# Substitutions in a minibinder against gamma-glutamylcyclotransferase

The binder covers a patch of β-strands, with neighbouring loops and a helix, on gamma-glutamylcyclotransferase from Ditrysia. All structures and binding changes here are computed, not measured, and come from a model's prediction of each variant's interface.

Target: MKMYEPDTFLYYSYGANLLTSRIHMHNPTAEFLSIARLDNYRLDFITYSKFWGGPTGTLVPTANAHVWGAIWRLHINDMTSLDAQKLVEVKKYYIKYVKVLTPYMGTFLCRAYIQTVNPLPRSDNDVIPIENWPSRTYKKVIILGALEHGLPNYYIEYLKKLKHNGEEAYWRAACLLKRYSENEPCQCRVPGRIPRRPLKLDMNMLRNKKVEKINILKNNIYLQ

Starting binder: GFGFKDNLQSIKNNLKYFSKRDPKQFKEFLDAAKDKDFLKEIKEESPEAYKKVMKLIKKYEKK

Predicted starting complex, target first:
């Protein structure tokens, strides 16, 4: 039986938009289609975000590296909404069409977003410098999206080892986490402002700030 | 459900949408669809899909 599909396009996400509750905040037509691997890029973070309390994700060309992400189908009329979420008009991100490989359905050409001011290629150790560490909330959202769609276990373990800057968007995180765990719409009424402290680079403070026991995933409210 | 039909429809929709509205994105998308490694992958996956993609590319190259 054949159903008519409206005009749509394909979007490849590798960051916070991996999480369904997040992408639906601004793009409610988004439909998850498949996980997919993007070869010869690596995940990195740059350019501070007030909403997230830290740098956000980007892609850096890197031979023999790869990224896992998700393919979404959106109505073509939502393209401007997605571009606005990525601040394309003010050139925070630019658009690139990438070839991505799915496990069972072949190769797809997808719209993706890469930051305009991008980290330079690093040497063979993909060590993310401390000023580029994402917020704790941002890292958690990426991991939750990865778990939701079943990204490969080795990639999820890689994501868990990423460092973070200790900042947390606690009120926005609560909305996203509640929607994920209870499958309820976000009920936040505050205009998206996230309290945060200016980040000061203090190696002693960062070293003494506990490596929080990584029980955040074990203290997972999503299993309630 | 999901499969090459979604890929083909997306390519068609992007070419159609950008050809009338955004010459820069039209060229960028068309160049990405013409990438020889991408087309090689499509041809190996489905010769029928490859023919349909090539037909779309030829249609929009002549604009």
């Amino acid at each position: 039986m054949k159903m008519y599909e409206p005009d749509t396009f394909l979007y490849y996400s590798y960051g916070a938009n991996l999480l369904t509750s997040r992408i639906h905040m601004h793009n409610p037509t988004a439909e998850f289609l498949s996980i997919a691997r993007l070869d010869n890029y690596r995940l990195d973070f740059i350019t501070y975000s007030k909403f997230w309390g830290g740098p956000t994700g980007t892609l850096v060309p890197t031979a023999n590296a790869h990224v896992w992400g998700a393919i979404w189908r959106l109505h073509i009329n939502d393209m401007t909404s997605l571009d606005a979420q990525k601040l394309v008009e003010v050139k925070k991100y630019y658009i690139k069409y990438v070839k991505v490989l799915t496990p069972y359905m072949g190769t797809f050409l997808c719209r993706a977003y890469i930051q305009t001011v991008n980290p330079l290629p690093r040497s063979d150790n993909d060590v993310i410098p401390i000023e580029n560490w994402p917020s704790r909330t941002y890292k958690k959202v990426i991991i939750l999206g990865a778990l939701e769609h079943g990204l490969p276990n080795y990639y999820i373990e890689y994501l868990k080892k990423l460092k973070h800057n200790g900042e947390e968007a606690y009120w926005r995180a609560a909305c996203l986490l509640k929607r994920y765990s209870e499958n309820e719409p976000c009920q936040c009424r505050v205009p998206g402002r996230i309290p945060r402290r200016p980040l000061k680079l203090d190696m002693n403070m960062l070293r003494n700030k506990k490596v929080e026991k990584i029980n955040i995933l074990k203290n997972n409210i999503y299993l309630q | 459900g999901f499969g090459f039909k979604d890929n083909l429809q997306s390519i068609k929709n992007n070419l159609k949408y950008f050809s009338k509205r955004d010459p820069k994105q039209f060229k960028e998308f068309l160049d990405a669809a013409k990438d020889k490694d991408f087309l090689k992958e499509i041809k190996e996956e489905s010769p029928e899909a490859y023919k349909k993609v090539m037909k779309l590319i030829k249609k929009y190259e002549k604009k």

Substitutions are always in the binder. Each mutant is built from and compared with the running best, initially the starting design.

## A33I + F38H

A33 grazes target L109, while F38, in helix 3, rests against target K99, T107 and L109. What happens with isoleucine and histidine there?

Computed binding drops sharply. The model cannot place the binder confidently, so contacts offer no explanation, though histidine may be too polar for this site.

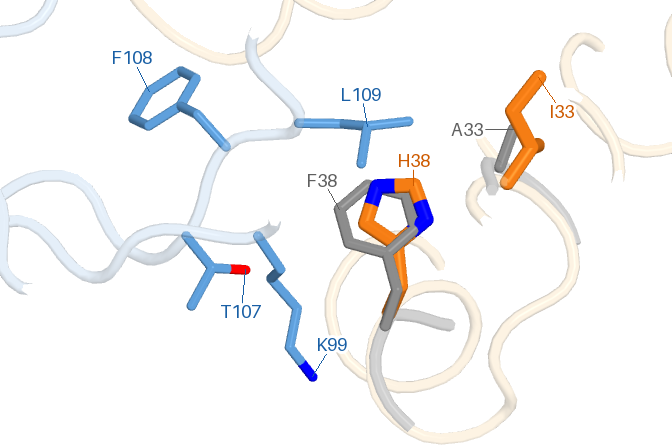
F38H and A33I near target K99, T107 and L109, with old side chains gray, new ones orange and target residues blue. Dashes in these pictures mark polar contacts in a single prediction; the text counts only contacts that most of the models share.

## Q25E + F38L

Q25, in helix 2, hydrogen-bonds to target Y97 and R111, and F38 spans target K99, T107 and L109. Can an acid and a leucine stand in?

Predicted affinity falls steeply. E25 keeps the Y97 bond and forms a salt bridge with R111, but L38 misses T107. Reduced coverage may outweigh the charge pairing.

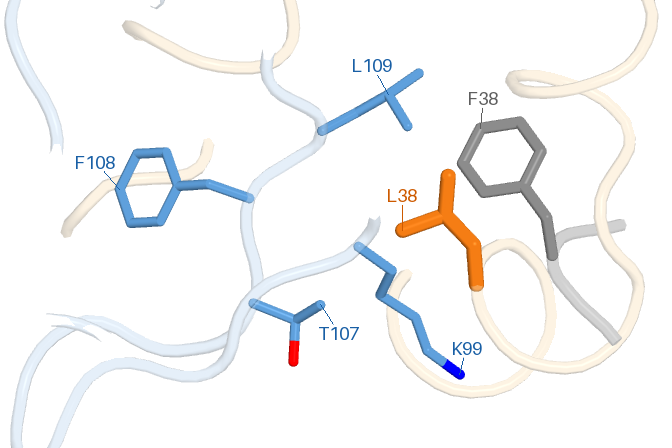
F38L beside target K99, T107, F108 and L109.

## Y17A

Y17, in helix 1, lies against target I76. What does trimming it to alanine do?

The modelled interface deteriorates badly. A17 scarcely reaches I76, suggesting that this hydrophobic spot on the target's helix needs a large side chain over it.

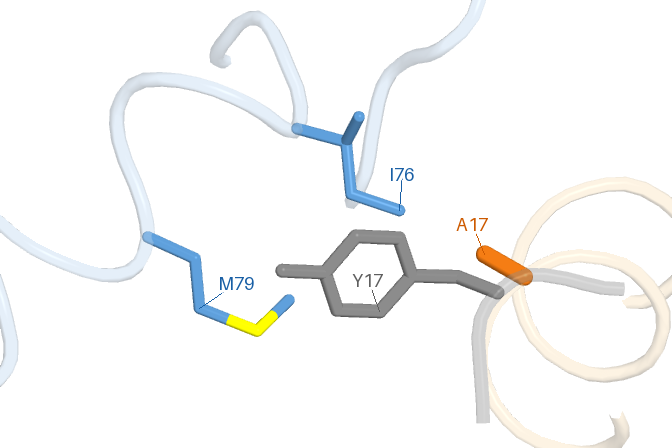
Y17A beside target I76 and M79.

## Q9N + F29Y

Q9 brushes target T8, and F29 sits against target Y97 and L109. How do a shorter amide and an added hydroxyl fare?

Computed binding goes up, making this the running best. Both residues keep the same partners, so the contacts do not explain the gain.

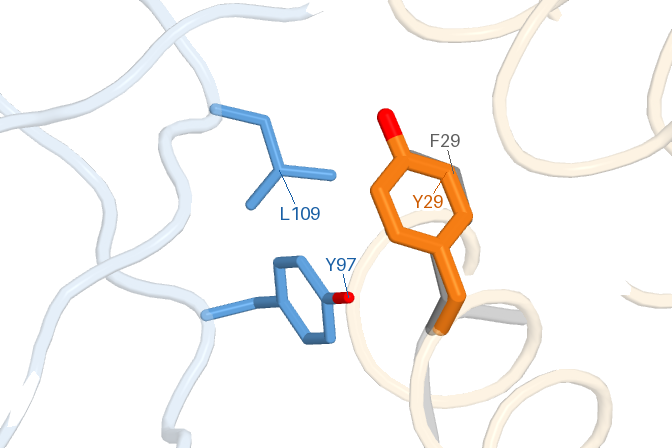
F29Y beside target Y97 and L109.

## A32T + E45M

A32 meets target L109. E45 touches target G106 and hydrogen-bonds to T107's backbone and side chain. What follows from threonine and methionine?

Predicted affinity falls a long way. T32 adds contact with target Y97, while M45 trades its hydrogen bonds for packing against target M105 and G106. Branched threonine may crowd the strands, but this pair alone cannot show that.

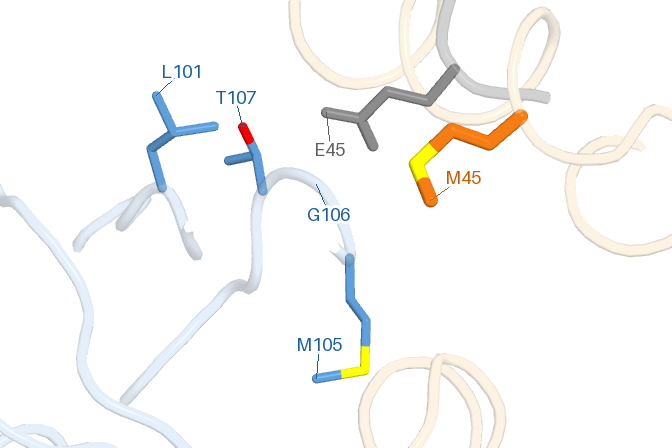
E45M beside target M105, G106 and T107.

## E28F + A32G

E28 skims target I95, and A32's methyl touches target L109. What if the first grows and the second shrinks?

Computed binding goes far down. Both new residues make only glancing contact, and binder N7 and S10 lose hydrogen bonds to the target backbone. Glycine may remove useful packing and loosen helix 2.

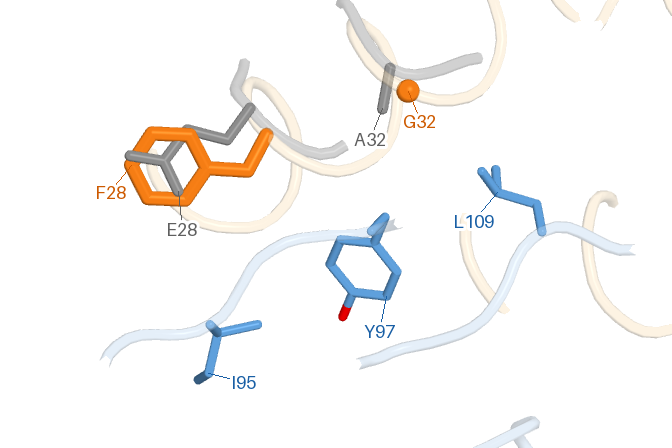
A32G and E28F beside target I95, Y97 and L109.

## E41K

E41, in helix 3, leans on target T107. What does reversing its charge do?

The modelled interface improves, and E41K joins the running best. K41 still touches T107, and binder D35 gains a salt bridge with target K99. Removing a competing acid may free K99 to pair with D35.

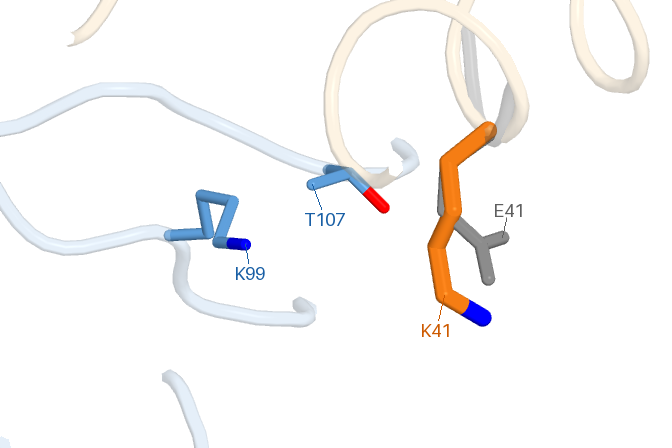
E41K beside target K99 and T107.

## E28G + F38M

E28 now grazes target Y97, while F38 covers target K99, T107 and L109. How do glycine and methionine compare?

A large fall in predicted affinity follows. G28 remains marginal, and M38 retains only K99. Flexible methionine seems a poor replacement for a flat ring, although glycine could also weaken helix 2.

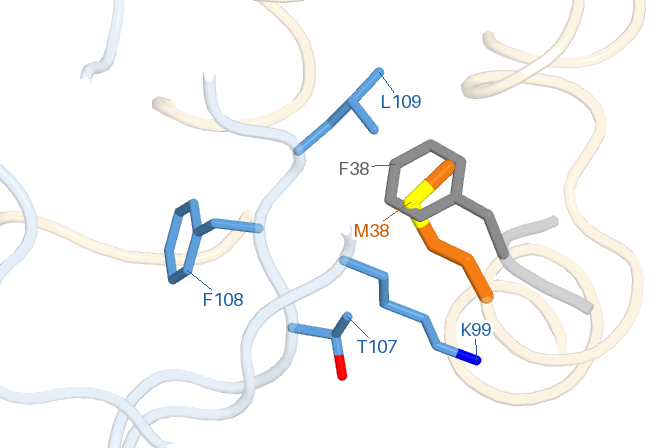
F38M beside target K99, T107, F108 and L109.

## Q25W + D35K

Q25 touches target I95 and hydrogen-bonds to target Y97; D35, in a loop, pairs with target K99. What do tryptophan and lysine bring?

The modelled interface deteriorates greatly. W25 keeps only I95, and K35 has no lasting partner. Repulsion from K99 is a plausible cause, though tryptophan's bulk may contribute.

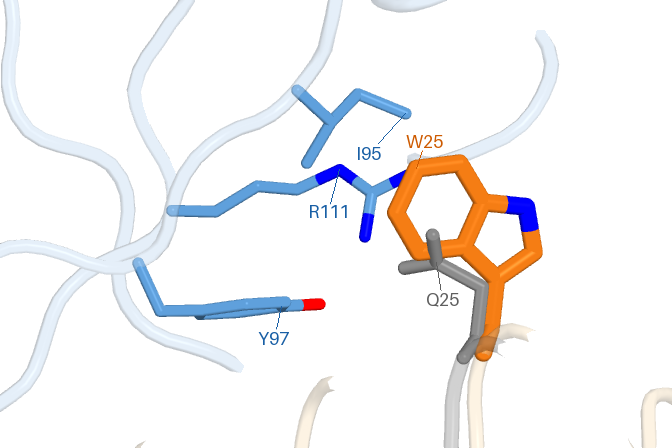
Q25W beside target I95, Y97 and R111.

## N13S + Y29V

N13 touches target D7 and hydrogen-bonds to target T8's backbone. Y29 lies against target Y97 and L109. What happens when both shrink?

Computed binding holds about level, and the running best stands. S13 keeps the backbone bond. V29 loses L109, but binder I11 reaches it and binder N14 engages Y97, perhaps compensating.

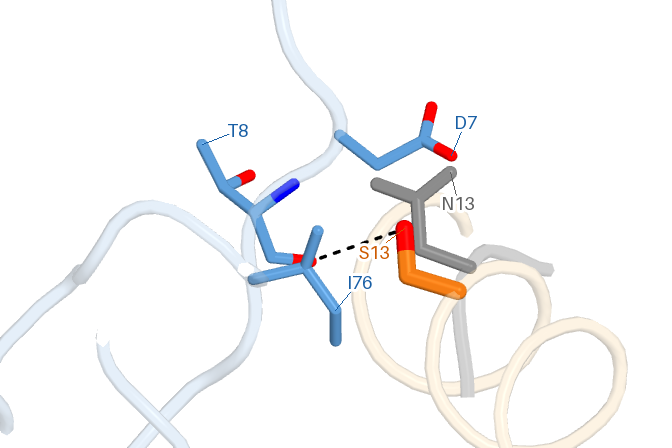
N13S beside target D7, T8 and I76.

## F38A

F38 contacts target K99, T107 and L109. What does removing its ring do?

Predicted affinity plunges. A38 touches only K99, and binder E45 loses its bond to T107's backbone. This lone substitution suggests that the ring seats helix 3 on the strands, consistent with the earlier mutants at 38.

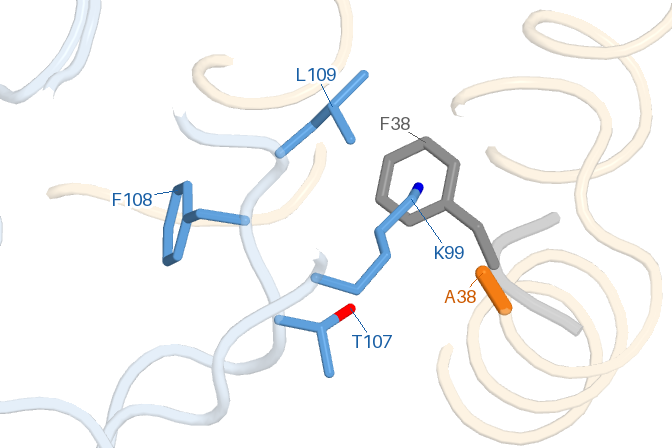
F38A beside target K99, T107, F108 and L109.

## N13S

N13 meets target D7 and the backbone of target T8. How does serine do alone?

The modelled interface scarcely changes, so N13 stays. Serine gives up D7 but preserves the backbone hydrogen bond, apparently enough here.

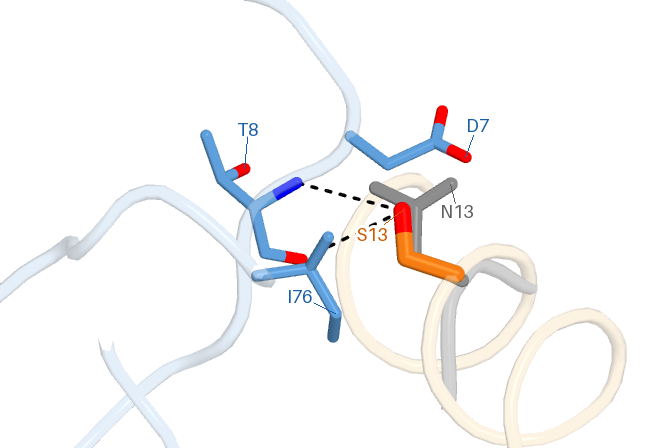
N13S near target D7, T8 and I76.

## N13S + E45M

N13 hydrogen-bonds to target T8, and E45 to target T107. What if serine and methionine replace them together?

Predicted affinity is essentially unchanged, and neither is kept. S13 holds T8, while M45 again settles against target M105 and G106. E45's hydrogen bonds thus look replaceable, pointing to A32T in the earlier loss, though that mutant lacked K41.

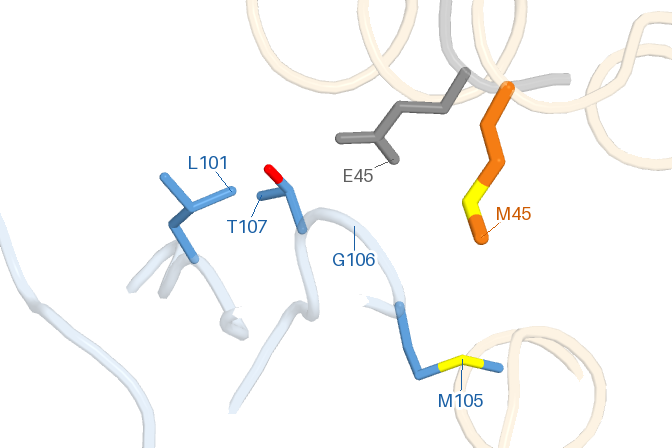
E45M near target M105, G106 and T107.

## N13H + K16Y

N13 bonds to target T8's backbone, and K16 forms a salt bridge with target D7. How do two aromatic residues fare?

Computed binding goes down heavily. H13 only brushes target E5 and P6, Y16 finds no stable partner, and binder N7 and S10 lose bonds to the target backbone. Helix 1 probably slips without its polar anchors.

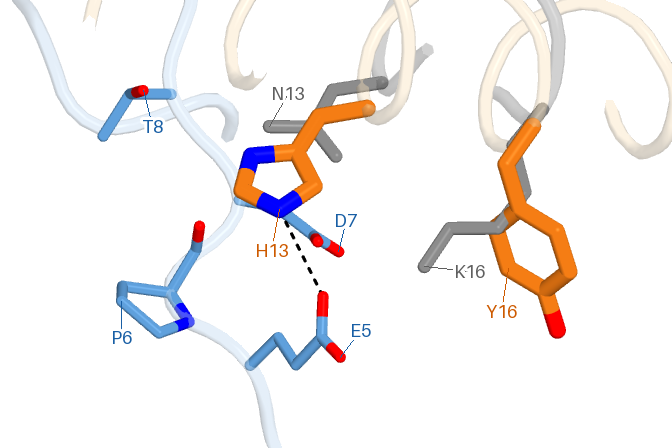
N13H and K16Y beside target E5, P6, D7 and T8.

## N7Q + N14Q

N7 touches target F108 and hydrogen-bonds to the backbone of target T107 and L109. N14 hardly reaches target F9 and M79. What does lengthening both amides do?

Predicted affinity rises, and both enter the running best. Q7 keeps its contacts, while Q14 nestles against F9 and M79 and hydrogen-bonds to target Y97. That extra reach may explain the gain, though neither substitution is tested alone.

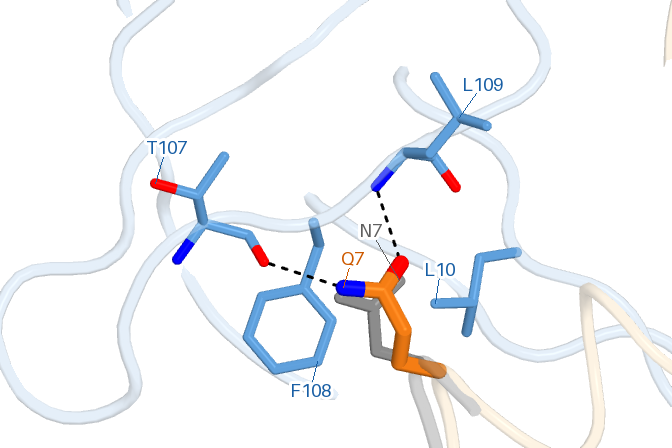
N7Q beside target L10, T107, F108 and L109.

## What the target wants

The best design carries N7Q + Q9N + N14Q + F29Y + E41K. Its interface is confidently modelled, and its computed binding is far above the start's.

Final binder: GFGFKDQLNSIKNQLKYFSKRDPKQFKEYLDAAKDKDFLKKIKEESPEAYKKVMKLIKKYEKK

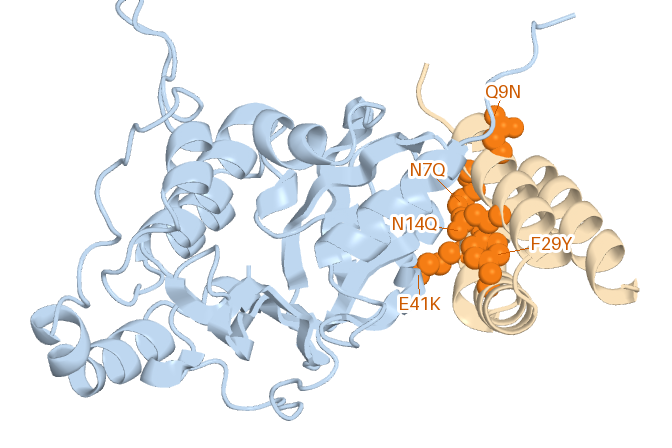
The final complex, target pale blue and binder pale orange, with side chains that differ from the start as orange spheres.

The predictions favor aromatic rings at binder position 38, over target K99, T107 and L109, and at 17, over target I76. Along helix 1, they favor glutamines at 7 and 14 and polar residues that bond to the target backbone, including serine at 10 and asparagine or serine at 13. The best model pairs binder K16 with target D7 and binder D35 with target K99, with lysine preferred to glutamate at 41. Positions 29 and 45 appear more tolerant.

The predictions argue most clearly against alanine at 17 or 38. On the weaker evidence of paired substitutions, they also discourage other replacements of F38, threonine or glycine at 32, lysine at 35, and bulky rings at 13, 16 and 25.